# A helical minibinder against the 70 kDa antigen of Phocoenobacter uteri

The starting design is a 64-residue, three-helix minibinder that lies across strands and loops of the 70 kDa antigen from Phocoenobacter uteri. The target shown may be a single domain of that protein.

Target sequence: MLGEIIEVCNYGYHVELSTDVVGLVHKSEITYFDRKPKTENYYKKGDKINVKLLKFNEQRVDLSIKQVEPNPYDIFIEQNQVGDVLNGVISNCVKFGYFVELVKGVEGLAHIKSNMNTQFNQGDRVSVEILSINNKKIALKVLK

Starting binder: QMSKPARMMYRLALLLLKNGIFKDEREAARFLKRKSETDPSMAKAYRKFKKVLAEEEQQNGSHQ

Structure prediction before any mutation:
């Protein structure tokens, strides 16, 4: 449904859907592609946007911008399974391993193993195998 | 006349019907009836919705 942003706050947007009907888009509902979005970087007061109704009661209407489109995780798991070998890109390096972007908006974690002699940097292309898919967490093994 | 929360619920019910989230006016009426049973301040929203539906049925009967 269509709405108009009437207020930009650090926690989200107030969106007018109709006369007397104002809902909230929380900042976590802006996009699948930014984990910590800043509201001022995406939309401004007066912008007309498409939103999905999440829930409502007498006091509040909760809305989403991102959920107008399918979750990229859900698309990925329909097209892929445990044991699949994919190319990915290192998106972040942490003490216990590497986050690997498999497709835009979907990443998995490759834990550091004793047989992993190569250090990787953010942006490096790697080949990975899907080890498990649970609760929107994808475990990976770096192959080469 | 109506309180701000009651106006919101009335207009929300119309919006959800218009966008196909409520399948028909019966589902919208049932939503408002439930709210009026648990919160008397919502009674005017339910009554207004029923009145508007009765008026629309009267007009639609005139058109074919």
């Amino acid at each position: 449904m269509l709405g108009e942003i009437i207020e930009v706050c650090n926690y989200g947007y107030h969106v007018e859907l109709s006369t007397d009907v104002v809902g909230l888009v929380h900042k976590s509902e802006i996009t699948y592609f930014d984990r910590k979005p800043k509201t001022e970087n995406y939309y401004k007061k007066g912008d007309k946007i498409n939103v999905k109704l999440l829930k409502f009661n007498e006091q509040r209407v909760d809305l989403s911008i991102k959920q107008v489109e399918p979750n990229p995780y859900d698309i990925f798991i329909e097209q892929n399974q445990v044991g699949d070998v994919l190319n990915g890109v290192i998106s972040n390096c942490v003490k216990f391993g590497y986050f690997v972007e498999l497709v835009k908006g979907v990443e998995g974690l490759a834990h550091i193993k004793s047989n992993m002699n190569t250090q990787f940097n953010q942006g490096d292309r790697v080949s990975v195998e899907i080890l498990s898919i649970n609760n929107k967490k994808i475990a990976l093994k770096v192959l080469k | 006349q109506m309180s701000k929360p009651a106006r919101m619920m009335y207009r929300l019910a119309l919006l959800l019907l218009k966008n196909g989230i409520f399948k028909d006016e019966r589902e919208a009426a049932r939503f408002l009836k439930r709210k009026s049973e648990t919160d008397p301040s919502m009674a005017k929203a339910y009554r207004k919705f029923k009145k508007v539906l009765a008026e629309e049925e009267q007009q639609n009967g005139s058109h074919q």

All structures and effects on binding described here come from computation, not from experiment.

Helix 1 supplies most of the contacts. Its Arg7 and Arg11 form salt bridges with target Asp20, and its Met9 lies against target Asn57 and Glu58. Further along, Leu12 meets target Val21 and Phe56, Leu15 meets target Met1 and Leu17, and Leu16 meets target Leu53 and Phe56. From helix 2, Phe31 rests on target Phe56 and Lys35 pairs with target Glu58, which Met42 of helix 3 also touches.

Each trial mutates the current lead, the best design so far. Residues belong to the binder unless marked as the target's.

## Helix 1 and the surface around target Asp20

Trial 1, p.Met9Leu/p.Leu15Gln, is predicted to be deleterious. The variant has no reliable docked position, so its contacts cannot be read. Glutamine would put a polar amide where Leu15 covers the nonpolar target Met1 and Leu17. That is a plausible cost, but this trial does not separate the two mutations.

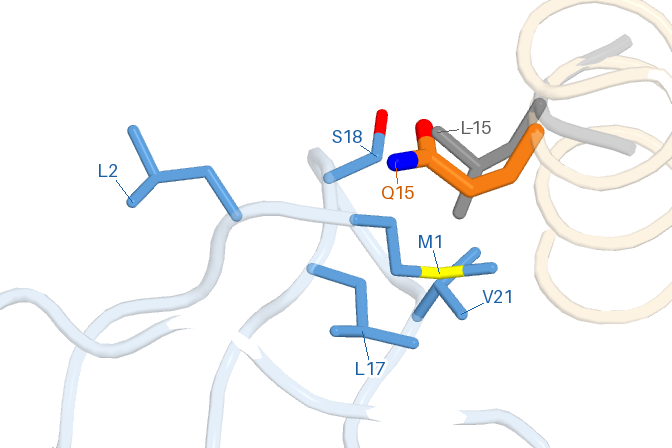
The p.Leu15Gln variant is laid onto the earlier design's pose near target Met1, Leu17 and Val21, with the old side chain gray, the new one orange and target residues blue. These views use one predicted model apiece and draw its polar contacts as dashes; the text goes by what most predictions agree on, which may be fewer bonds.

Trial 2, p.Arg11Gly, is superior by the score and becomes the current lead. Arg11 loses its contact with target Thr19 and its salt bridge to target Asp20, while glycine only grazes target Ser18 and Val21. Since Arg7 already pairs with that aspartate, a second long, charged side chain may cost more to accommodate than it returns.

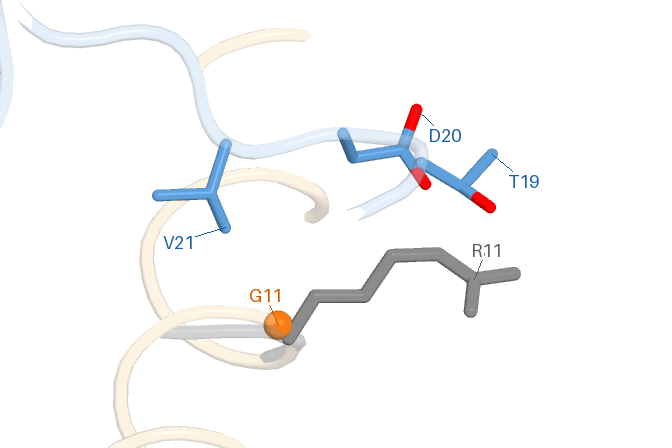
The p.Arg11Gly site is shown with target Thr19, Asp20 and Val21.

In trial 3, p.Arg7His/p.Leu12Trp is far less likely to bind, by the model. No dependable pose emerges. Histidine, shorter and mostly uncharged, is a poor substitute for arginine opposite target Asp20, and tryptophan may be too large for the place Leu12 occupies against target Phe56. Either could be responsible.

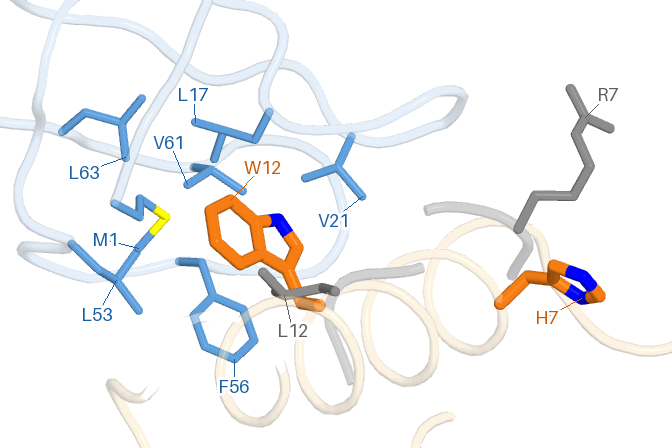
The mutations p.Arg7His/p.Leu12Trp are shown with target residues including Val21, Leu53, Phe56 and Val61.

Trial 4, p.Pro5Gly/p.Arg7Thr, is inferior by the score. Position 5 only brushes target Glu58 as either residue. Thr7 still touches target Asp20 but cannot form the salt bridge, and new contacts from Met8 to target Arg60 and Val61 do not make up the difference. The lost charge pair is a likely cause, although glycine may also loosen the start of the helix.

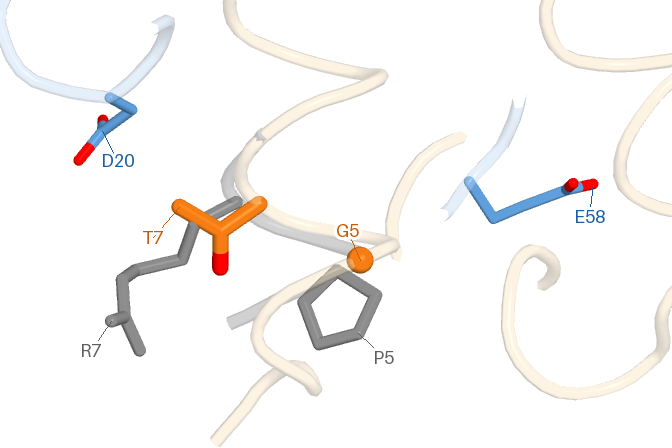
The p.Pro5Gly/p.Arg7Thr sites appear with target Asp20 and Glu58.

Trial 5, p.Gly11Asn/p.Asp39Arg, is predicted to be neutral and is not kept. Asn11 contacts target Thr19 and hydrogen-bonds to its backbone. In a binder loop, Arg39 removes a negative charge near target Glu58 but scarcely reaches the surface, while Met8 loses contact with target Gln59. An exposed hydrogen bond competes with water, which may explain why these apparent gains yield nothing overall.

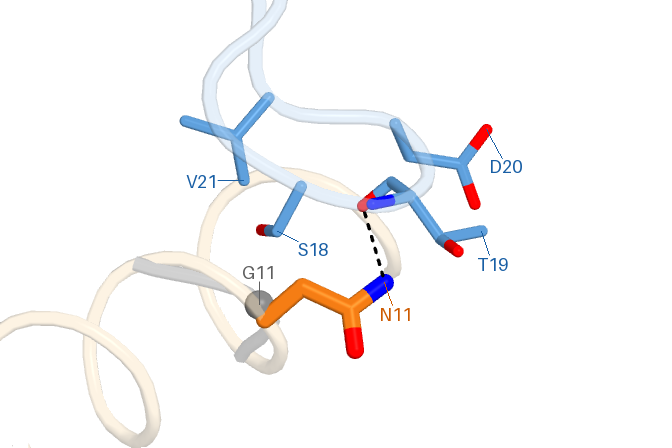
The p.Gly11Asn site is shown beside target Ser18, Thr19, Asp20 and Val21.

In trial 6, p.Leu15Val is about equal by the score, so Leu15 stays. Valine keeps the contact with target Leu17 and gives up the one with target Met1. A somewhat smaller hydrophobic side chain appears sufficient here.

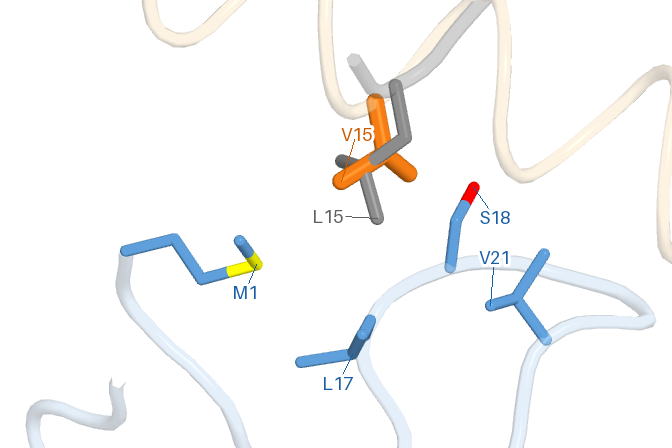
The p.Leu15Val site is shown with target Met1, Leu17, Ser18 and Val21.

## Helix 2 and the surface around target Phe56

Trial 7, p.Asp24Glu/p.Ala28Val, is predicted to be beneficial, and both mutations join Gly11 in the current lead. Neither helix 2 position touches the target consistently, before or after. Elsewhere, Pro5, Met8 and Met9 gain contacts with target Glu58, Val61 and Phe56, respectively, while Leu15, Leu16 and Met42 lose theirs with target Met1, Phe56 and Glu58. The pair may alter how helix 1 is seated, but neither mutation can be credited alone.

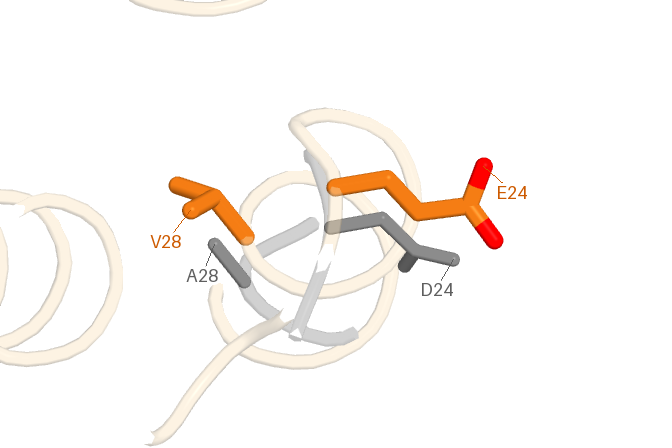
The p.Asp24Glu/p.Ala28Val sites are shown, with no target residue close enough to draw.

Trial 8, p.Pro5His/p.Leu12Tyr, is far inferior by the score. In the current lead, Pro5 rests on target Glu58 and Leu12 on target Val21 and Phe56, whereas the variant cannot be placed with confidence. Tyrosine, like tryptophan, may crowd a site suited to leucine, though His5 could contribute.

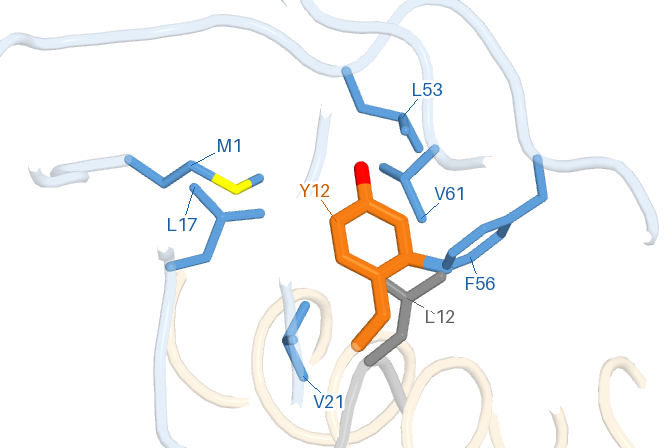
The p.Leu12Tyr site is shown among target residues including Val21, Phe56 and Val61.

In trial 9, p.Leu12Asp/p.Leu16Ile is predicted to be strongly deleterious. Again the pose is uncertain. Leu16 has only a marginal contact with target Leu53, and isoleucine preserves its nonpolar character. Suspicion therefore falls on Asp12, whose charge would have to shed water to sit against target Val21 and Phe56.

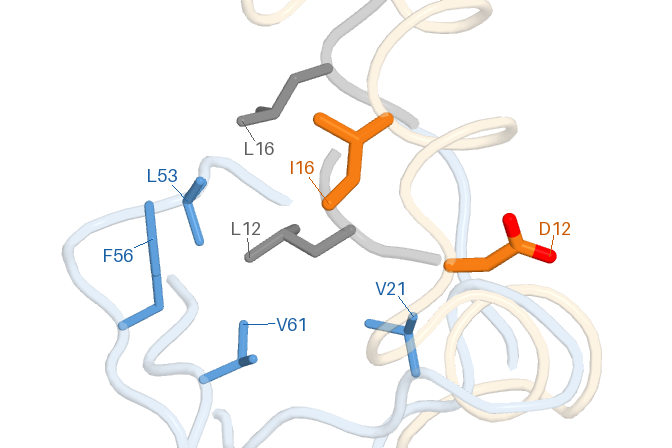
The p.Leu12Asp/p.Leu16Ile variant is laid onto the earlier design's pose beside target Val21, Leu53, Phe56 and Val61.

Trial 10, p.Leu12Glu/p.Ile21Met, leaves the design much less likely to bind, by the model. No convincing complex forms. Ile21, in a loop, only skims target Met1, whereas Glu12 would again bring a carboxylate to a hydrophobic patch. Every Leu12 replacement so far has a companion mutation, but together they suggest that this site demands both moderate size and nonpolar character.

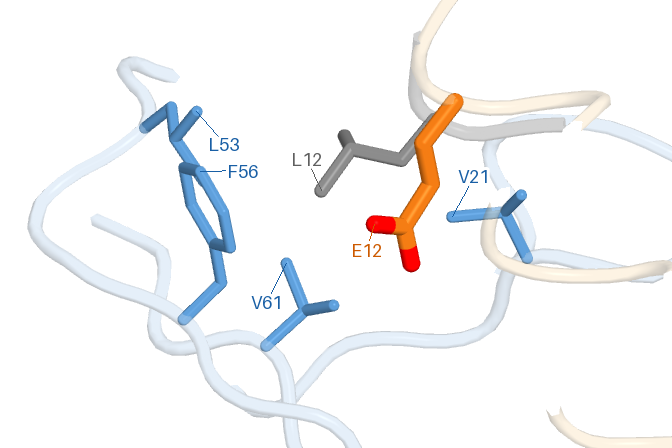
The p.Leu12Glu variant is overlaid on the earlier design's pose near target Val21, Leu53, Phe56 and Val61.

## The interface rim and the binder's outer surface

Trial 11, p.Lys18Arg/p.Lys33Glu, is far superior by the score and is carried forward as the current lead. Neither position has a lasting target contact in either form. However, Leu12 now reaches target Val61, and Leu16 engages target Met1 and Leu53. Met9 loses its contact with target Glu58, and Asp39 no longer sits near that like charge. The mutations may act through the binder's own helix packing or charge distribution, and their separate shares are unknown.

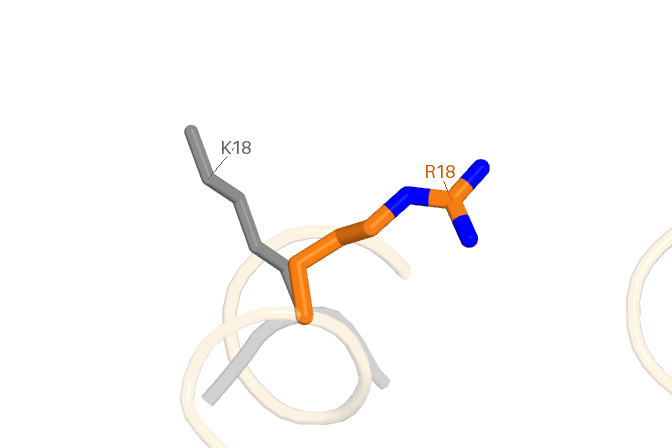
The p.Lys18Arg site is shown, with no target residue within drawing range.

In trial 12, p.Met9Leu/p.Leu32Met is about as likely to bind as the current lead, by the model, and is set aside. Leu9 keeps the contact with target Phe56 but not target Asn57, and position 32 makes no regular contact. Lys35 lies more closely against target Glu58, while Asp39 again approaches it. These small changes may cancel.

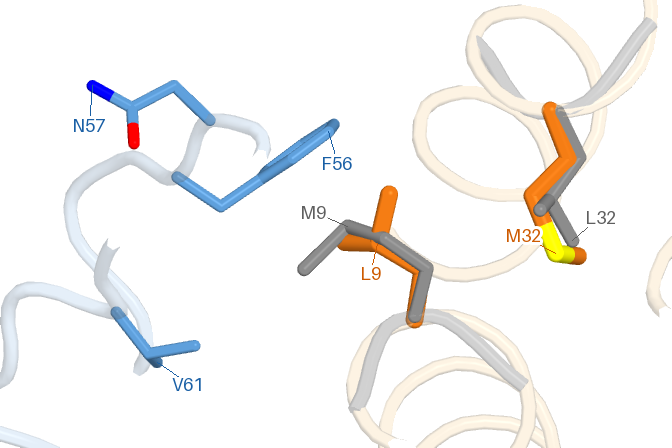
The p.Met9Leu/p.Leu32Met sites appear with target Phe56, Asn57 and Val61.

Trial 13, p.Leu15Ala/p.Lys35Met, is predicted to be highly deleterious. Ala15 still touches target Leu17 but no longer target Ser18 or Val21. Met35 trades the salt bridge to target Glu58 for contacts with target Leu53 and Phe56, and the binder shifts. Met8, Asn19 and Leu32 find new partners, but Met9, Leu12 and Leu16 lose target Asn57, Val21 and Leu53, respectively. Too little bulk at position 15, the missing charge pair, or both may unseat helix 1.

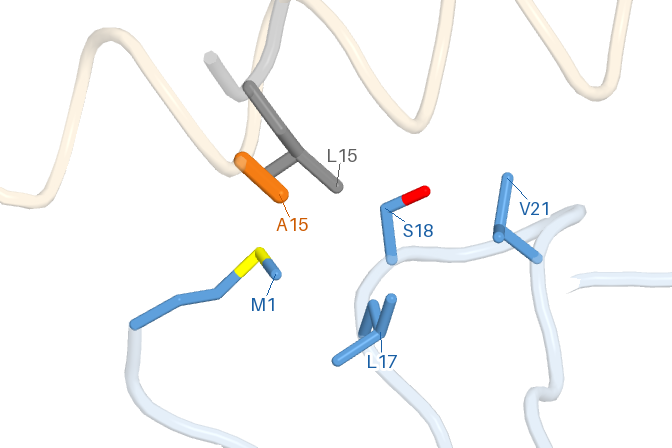
The p.Leu15Ala site is shown with target Met1, Leu17, Ser18 and Val21.

Trial 14, p.Met9Leu alone, is predicted to be neutral, and Met9 is retained. Leucine again holds target Phe56 without target Asn57, while Lys35 and Met42 gain packing against target Glu58. This tolerance points toward Gln15 as the problem in trial 1, although the surrounding design has since changed.

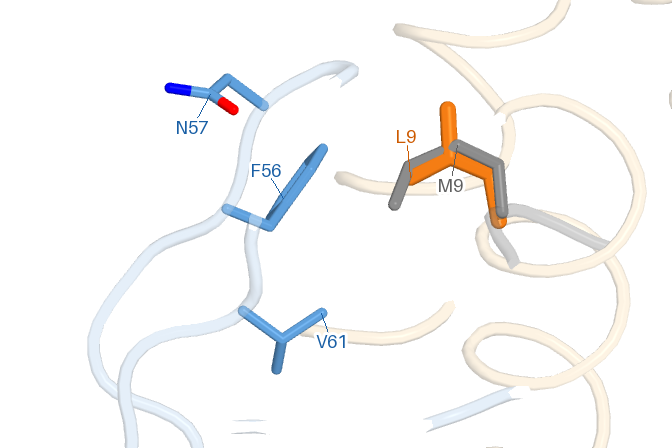
The p.Met9Leu site is shown beside target Phe56, Asn57 and Val61.

In trial 15, p.Tyr46Phe/p.Gln59Arg is far inferior by the score. Neither helix 3 position contacts the target steadily, before or after. Yet Leu12 loses target Val61, Leu16 and Ile21 lose target Met1, and Met9 and Asp39 return toward target Glu58. This largely reverses the contact changes of trial 11, but the contacts do not reveal how the mutations cause it.

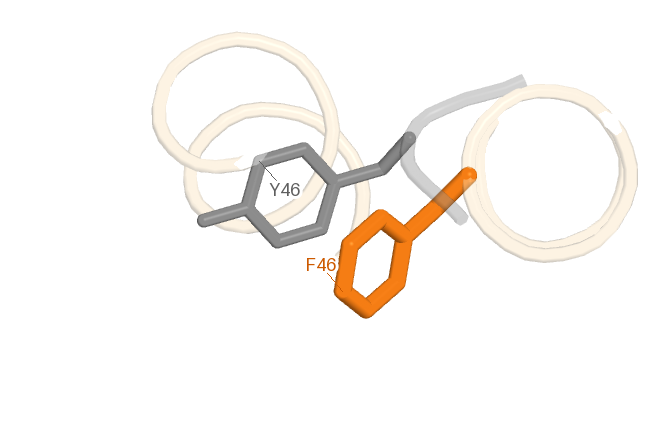
The p.Tyr46Phe site is shown, with no target residue near enough to include.

Trial 16, p.Gln58Lys, is essentially unchanged by the score and is not adopted. Neither side chain at this helix 3 position keeps a target contact, consistent with a site that tolerates an added charge.

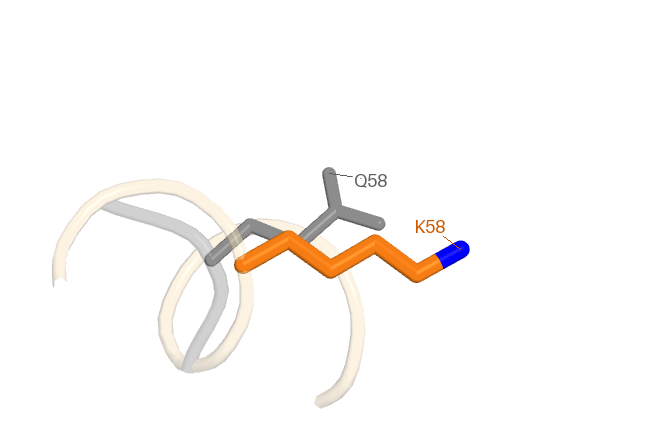
The p.Gln58Lys site is shown without target residues, as none is close enough.

## The whole interface

The best design is the one from trial 11, which carries p.Arg11Gly/p.Lys18Arg/p.Asp24Glu/p.Ala28Val/p.Lys33Glu. It is far superior to the start by the score, and its interface is predicted with confidence.

Final binder: QMSKPARMMYGLALLLLRNGIFKEEREVARFLERKSETDPSMAKAYRKFKKVLAEEEQQNGSHQ

In this complex, Glu24 touches target Leu53 and Val28 touches target Phe56, although neither contact is steady when those mutations first enter.

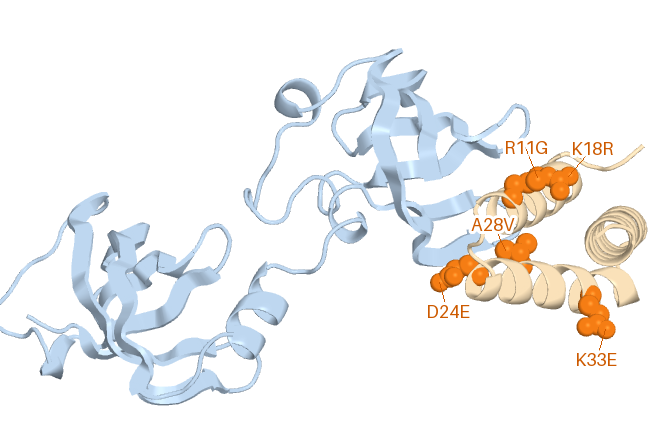
The final complex shows the target in pale blue and the binder in pale orange, with side chains that differ from the start as orange spheres.

The predictions favor a helix that presents aliphatic side chains to the target's hydrophobic strands. Leu12 sits at the center, against target Val21, Phe56 and Val61. Beside it, Leu15 covers target Leu17 and Val21, Leu16 meets target Met1 and Leu53, and Met8 spans target Glu58 to Val61. Met9 and Phe31 help enclose target Phe56. Valine appears acceptable at position 15, as does leucine at position 9.

At the edges, the predictions favor positive charges opposite the acidic loops: Arg7 for target Asp20 and Lys35 for target Glu58. Position 11 fares better as glycine than as arginine, and asparagine seems tolerable. Paired mutations argue against aromatic or acidic residues at position 12, glutamine or alanine at position 15, and loss of either remaining salt bridge. Positions without direct contact also need care, since mutations there can move predicted binding strongly in either direction.